# Design review: a minibinder against a cupin domain-containing protein

The target was the (S)-ureidoglycine aminohydrolase cupin domain-containing protein from leotiomyceta.

Target sequence: MGSILSRVSSNSKNTTTTAKEAKMAPVGMTYYEKAQSTFKPPLIANENAFLGDISSSEKNDADKPISCGLYRLEKGTPLVYEYTYHEMKIILEGEFEISDETGQKVTAKPGDVFYFPKGAKITFTTPSYGLAFYTGQRKEGAA

Starting binder sequence: SPAEEARAAREFYRRILRLYRKTKAKGPFTAYDRQRLRFNIKQFLYNQKGATPAQRARLRRILAELQ

However plausible, the structures and binding effects described here were all computed, not measured.

## Step 1: Asn40Trp

Predicted affinity for the Asn40Trp variant went down sharply. Asn40, on the binder's second helix, had hydrogen-bonded to the backbone of target Ile44 and rested against target Ala45. The variant could not be placed reliably, perhaps because tryptophan was too bulky to sit against this loop. The starting design remained the baseline.

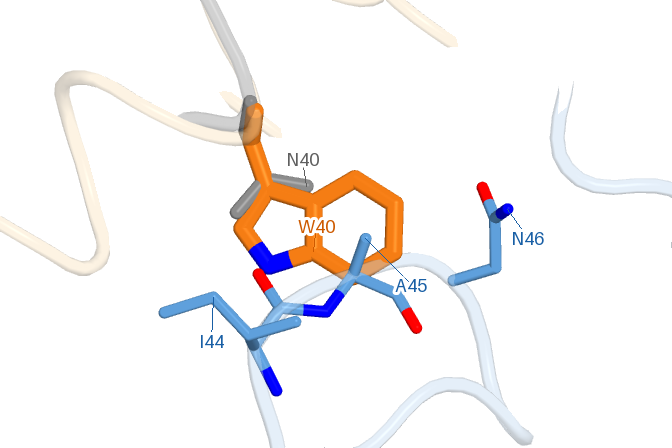
Asn40Trp overlaid on the baseline pose, with the old side chain gray, the new one orange and target Ile44, Ala45 and Asn46 blue. In every panel, a dashed line is a polar contact in that particular model; only those that persist from model to model count as bonds in the text.

## Step 2: Phe12Tyr/Asn40Ile

With Phe12Tyr/Asn40Ile present, the binder's modelled hold loosened. Position 12, on the first helix, only grazed target Asn46 with either ring. Ile40 still met target Ala45 but lost the hydrogen bond to Ile44, while binder Lys42 gained one to the backbone of target Ala143. Losing the amide was the likelier cause, although neither edit was tested alone.

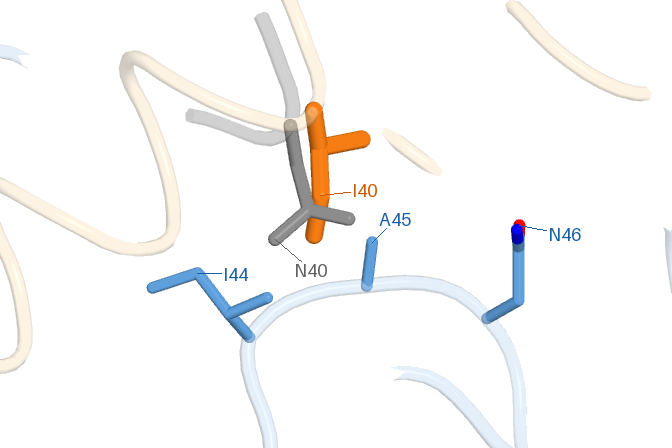
Asn40Ile beside target Ile44, Ala45 and Asn46.

## Step 3: Tyr32Ser/Arg36Glu

Following Tyr32Ser/Arg36Glu, the complex was predicted to be far less stable. On the second helix, Tyr32 had covered target Pro42 and hydrogen-bonded to the Leu43 backbone, while Arg36 lay against target Leu43 and Ile44. No dependable binding mode emerged. The shorter side chains probably left this nonpolar stretch uncovered, and the charge reversal may have contributed.

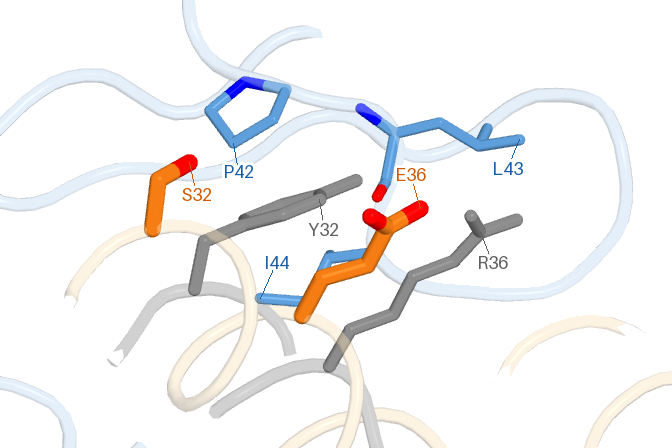
Tyr32Ser/Arg36Glu with target Pro42, Leu43 and Ile44.

## Step 4: Asn40Leu

The Asn40Leu mutant showed greatly diminished predicted binding, and its placement was uncertain. Leucine resembles asparagine in size, but its side chain cannot hydrogen-bond to the backbone of target Ile44. This suggested that binder position 40 needed polarity as well as fit.

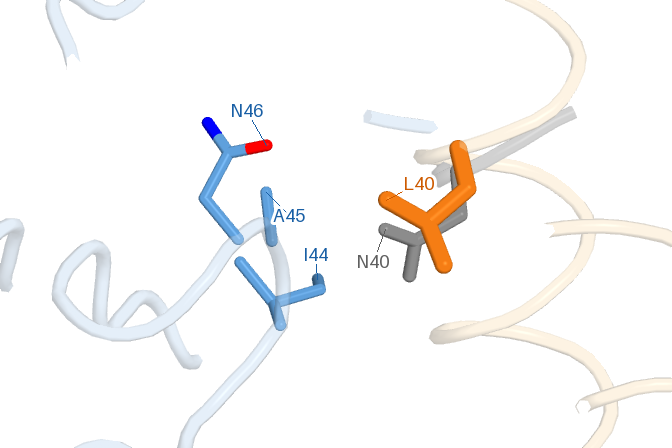
Asn40Leu near target Ile44, Ala45 and Asn46.

## Step 5: Phe39Ser/Tyr46Gln

With Phe39Ser/Tyr46Gln, computed affinity fell steeply. Both rings projected from the second helix: Phe39 had contacted target Ile44, Ala45, Leu79, Tyr81 and Ala143, and Tyr46 had met target Glu82 and Thr84. The polar replacements gave no trustworthy complex, plausibly through lost nonpolar packing, though their separate effects were unresolved.

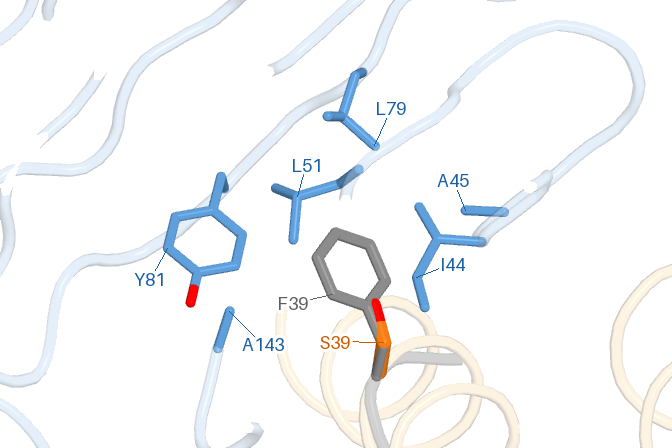
Phe39Ser overlaid on the baseline pose, among target Ile44, Ala45, Leu79, Tyr81 and Ala143.

## Step 6: Tyr32Asn

Predicted affinity for the Tyr32Asn variant went down. Asn32 still touched target Pro42 but lost the hydrogen bond to the Leu43 backbone, presumably for lack of reach. Elsewhere, binder Asn40 stopped packing against target Ala45, and binder Gln43 gained a hydrogen bond to the backbone of target Glu82.

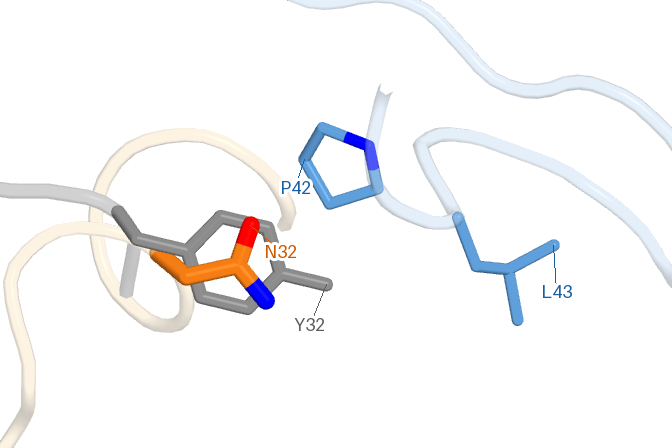
Tyr32Asn beside target Pro42 and Leu43.

## Step 7: Gln43Trp

Once Gln43Trp was present, the binder's expected hold loosened drastically. Gln43, on the second helix, had only brushed target Asn46, Pro78, Leu79 and Val80. The variant had no reliable bound arrangement, suggesting that those light contacts did not mean there was room for a rigid indole.

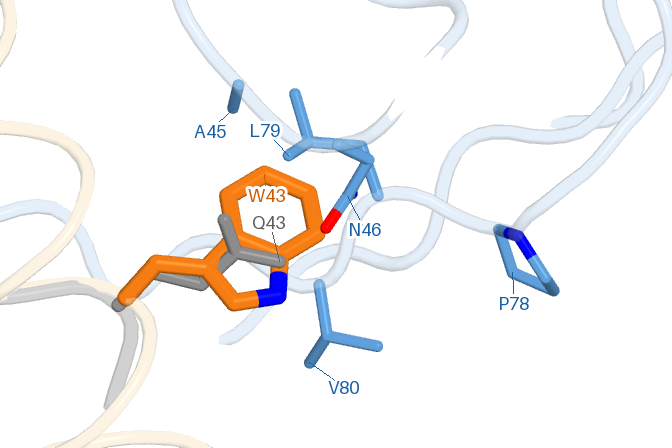
Gln43Trp overlaid on the baseline pose, near target Asn46, Pro78, Leu79 and Val80.

## Step 8: Phe39Ile

Following Phe39Ile, the modelled complex was about equally stable, and the baseline stood. Ile39 kept contact with target Ile44, Ala45, Tyr81 and Ala143 but lost Leu79. Binder Tyr32 and Gln35 gained packing against target Ile44 and Ala143 respectively, and binder Asn40 added a hydrogen bond to the target's Asn46 backbone. An aromatic ring seemed dispensable here.

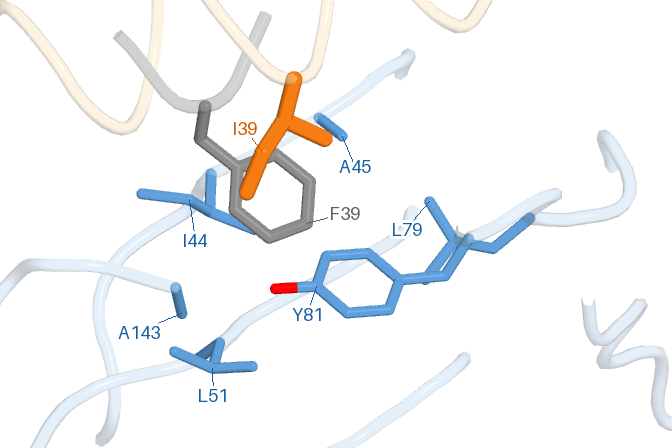
Phe39Ile among target Ile44, Ala45, Leu79, Tyr81 and Ala143.

## Step 9: Phe12Tyr/Phe39Gly

In the Phe12Tyr/Phe39Gly mutant, predicted binding was severely diminished, and no convincing complex formed. Binder Phe12 had scarcely reached the target, whereas Phe39 had bridged its loops and a strand. Glycine removes that side chain and tends to destabilize helices, making it the probable, though unproven, cause.

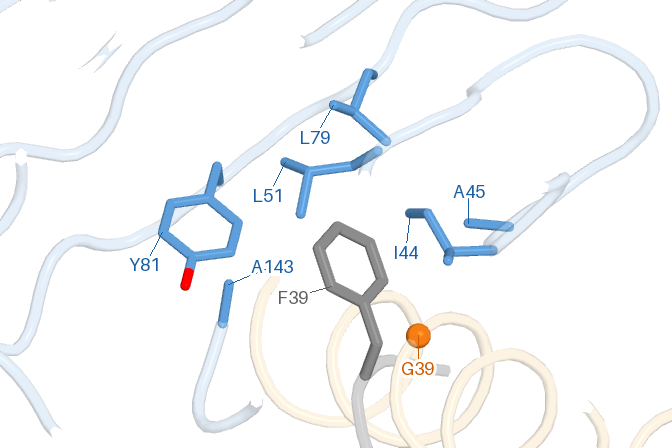
Phe39Gly with target Ile44, Ala45, Leu79, Tyr81 and Ala143.

## Step 10: Lys42Glu

With Lys42Glu, predicted affinity fell heavily. Lys42, on the second helix, had donated a hydrogen bond to the backbone of target Ala142, and the variant could not be positioned with confidence. Glutamate cannot donate that bond and may have been repelled by the carboxylate ending the target chain at Ala143.

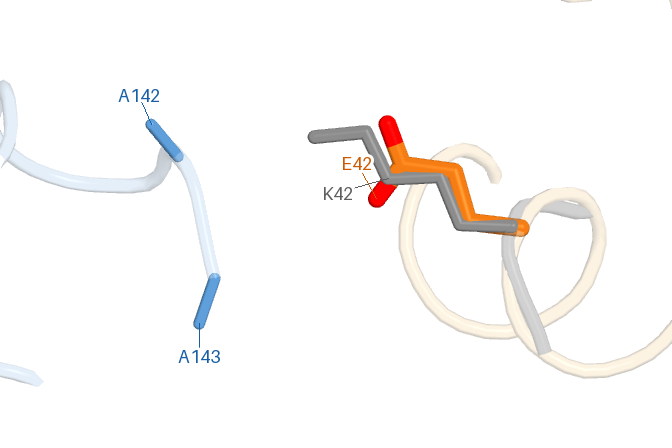
Lys42Glu overlaid on the baseline pose, beside target Ala142 and Ala143.

## Step 11: Tyr46Leu

Predicted affinity for the Tyr46Leu variant went up, and it became the baseline. Where tyrosine had met target Glu82 and Thr84, leucine lay against Val80, Tyr81 and Glu82, and its backbone hydrogen-bonded to target Lys121. Binder Asn40 gained a hydrogen bond to the target's Asn46 backbone, and binder Gln43 packed against target Leu79. The smaller nonpolar residue may have seated the helix better along the strand.

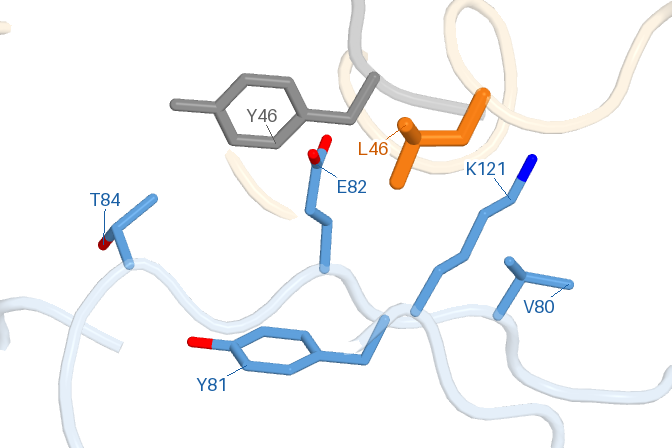
Tyr46Leu with target Val80, Tyr81, Glu82, Thr84 and Lys121.

## Step 12: Gln43Ser

With Gln43Ser in place, the binder's computed hold loosened. In the new baseline, Gln43 packed against target Leu79 and Val80 and hydrogen-bonded to the Val80 backbone; serine, apparently too short, hardly reached Val80. Binder Asn40 and Leu46 lost their newly gained hydrogen bonds and binder Asn47 its packing against Val80, although Lys42 bonded to target Ala142.

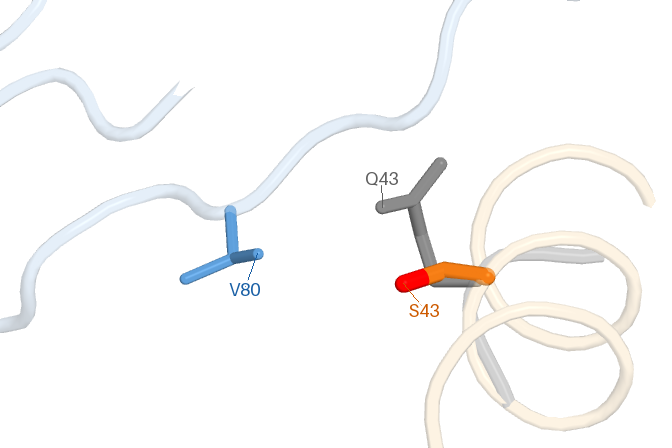
Gln43Ser beside target Val80, with the baseline binder overlaid on the new pose.

## Step 13: Gln43Val

Following Gln43Val, the predicted complex was less stable. Valine contacted target Tyr81 in place of Leu79 and Val80. The same neighboring contacts disappeared as with serine, while binder Lys42 bonded to the backbones of target Ala142 and Ala143. Glutamine's reach and amide together appeared to help align the helix.

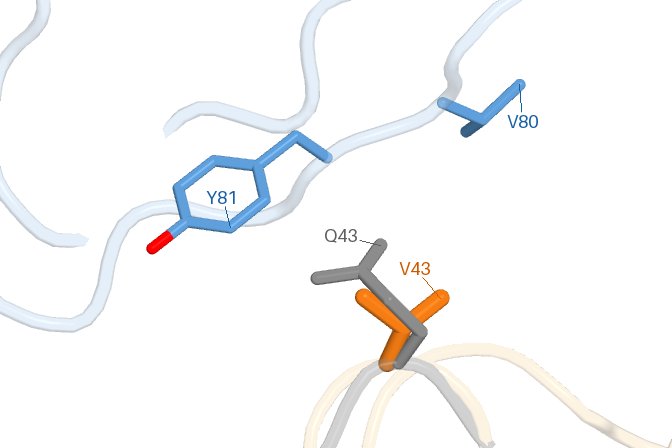
Gln43Val near target Val80 and Tyr81, with the baseline binder overlaid on the new pose.

## Step 14: Phe39Leu

The Phe39Leu mutant roughly preserved predicted binding and was not carried forward. Leucine retained target Ile44 and Ala143 but gave up Ala45 and Tyr81. As with isoleucine, nonpolar bulk seemed to matter more than the exact contacts.

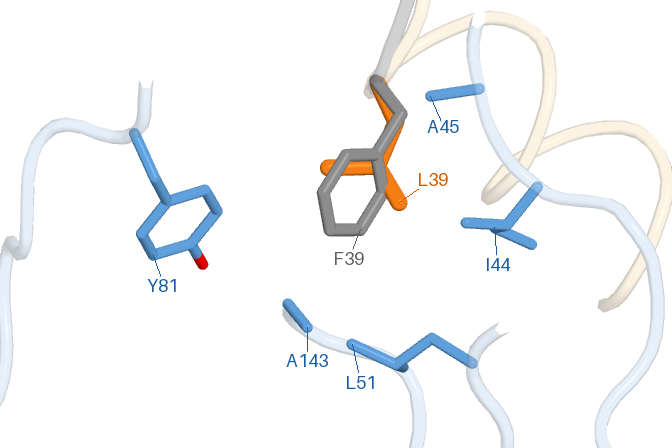
Phe39Leu among target Ile44, Ala45, Tyr81 and Ala143.

## Step 15: Phe39Met/Lys42Asn

With Phe39Met/Lys42Asn, modelled affinity rose, and both edits joined the baseline. Met39 kept target Ile44 and Tyr81 but lost Ala45 and Ala143, while binder Arg38 gained a hydrogen bond to the Ala143 backbone. Position 42 made no persistent contact before or after. Methionine's flexibility might have let the target's tail settle differently, but neither edit could be credited alone.

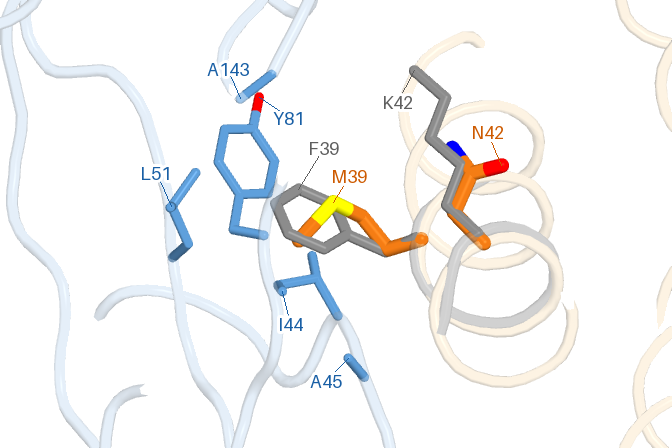
Phe39Met/Lys42Asn with target Ile44, Ala45, Tyr81 and Ala143.

## Step 16: Leu46Asn

Predicted affinity for the Leu46Asn variant went down. The binder kept its backbone hydrogen bond to target Lys121 but lost this position's packing against target Val80 and Glu82. That pointed to leucine's nonpolar surface as the useful feature.

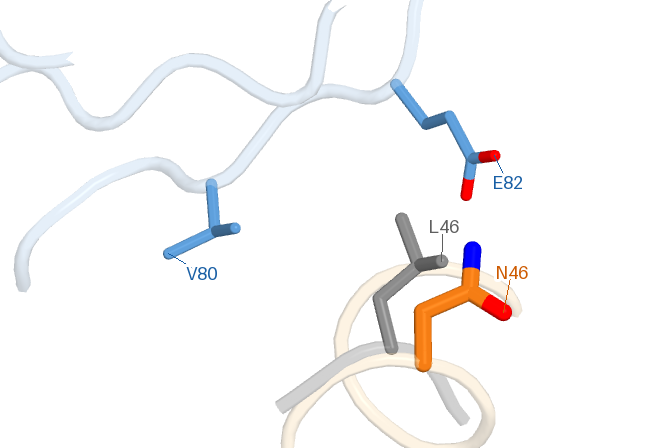
Leu46Asn beside target Val80 and Glu82.

## Step 17: Pro2Ala

With Pro2Ala present, the binder's predicted hold was essentially unchanged, and the baseline kept proline. Neither residue, at the start of the first helix, engaged the target consistently, which probably explained the indifference.

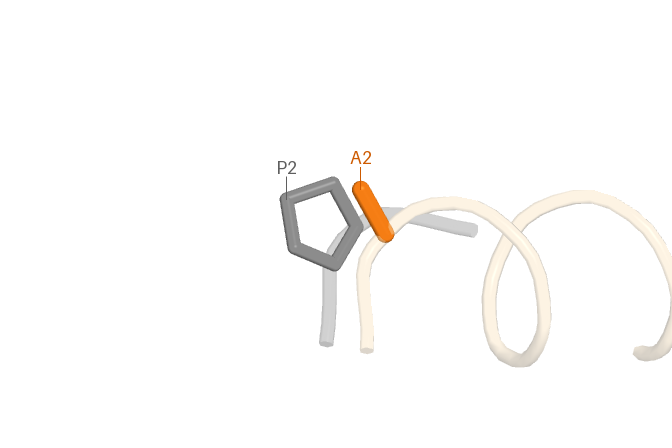
Pro2Ala, with no target residue near enough to draw.

## Step 18: Ala3Glu/Tyr32Ala

Following Ala3Glu/Tyr32Ala, the computed complex was much less stable. Position 3, on the first helix, made no lasting contact either way. Ala32 lost tyrosine's packing against target Pro42, Leu43 and Ile44 and its hydrogen bond to Leu43, and binder Arg36 also came away from Leu43. Removing the tyrosine probably dominated, consistent with step 6, though the edits were not separated.

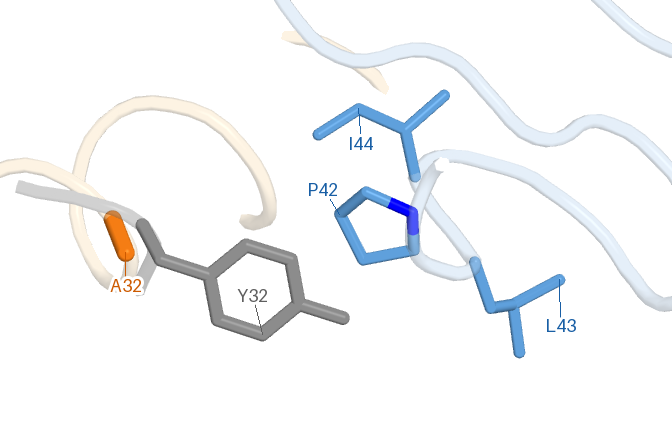
Tyr32Ala with target Pro42, Leu43 and Ile44.

## Step 19: Asn47Thr

The Asn47Thr mutant showed enhanced predicted binding and became the baseline. Both residues, on the second helix, rested against target Val80, and binder Leu46 lost its backbone hydrogen bond to target Lys121. Threonine's methyl group may suit valine better, but the contacts did not explain the gain.

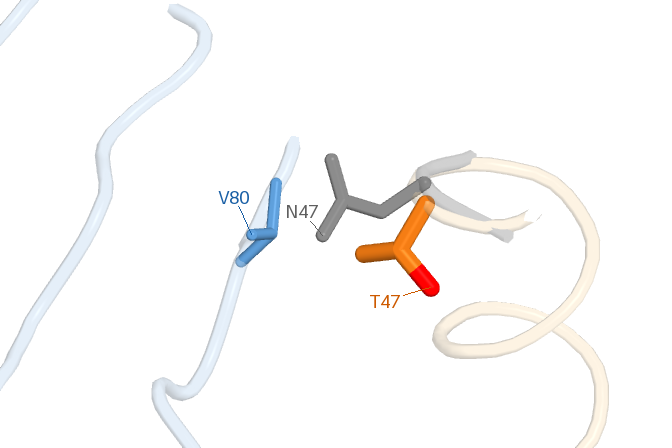
Asn47Thr beside target Val80.

## The best design and what the predictions favored

The best design carried Phe39Met/Lys42Asn/Tyr46Leu/Asn47Thr. Its interface was modelled with confidence, and its predicted binding was far better than the starting design's.

Final sequence: SPAEEARAAREFYRRILRLYRKTKAKGPFTAYDRQRLRMNINQFLLTQKGATPAQRARLRRILAELQ

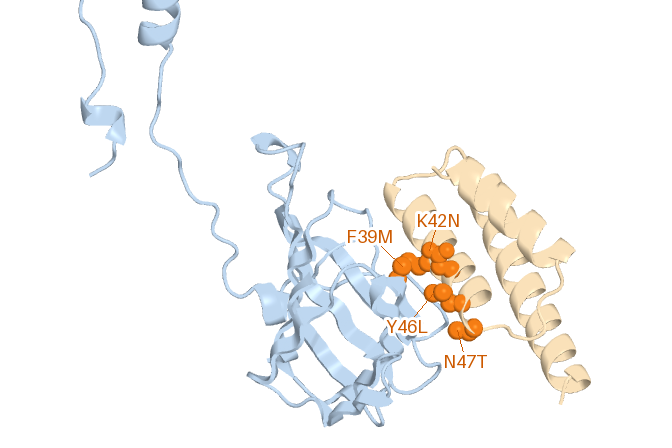
The final complex, with the target pale blue, the binder pale orange and side chains differing from the start as orange spheres.

The predictions favored a helix that paired nonpolar packing with hydrogen bonds to the target's backbone. Against the target's Pro42 to Asn46 loop, they preferred a long, hydrogen-bonding tyrosine at binder position 32 and a compact asparagine at 40, supported by Gln35 and Arg36. Binder Arg38, never varied, bonded to the target's tail at Gly141 and Ala143.

Binder position 39 needed a sizeable nonpolar side chain near target Ile44 and Tyr81: phenylalanine, isoleucine and leucine were comparable, and methionine did well alongside Asn42. Along the target's Leu79 to Glu82 strand, the favored binder residues were glutamine at 43, leucine at 46 and threonine at 47.

The predictions argued against shortening residue 32, nonpolar residues at 40, glutamate at 42, short or very bulky residues at 43 and asparagine at 46. Serine or glycine at 39, glutamate at 36 and glutamine at 46 also looked unfavorable, though each was seen only alongside another edit.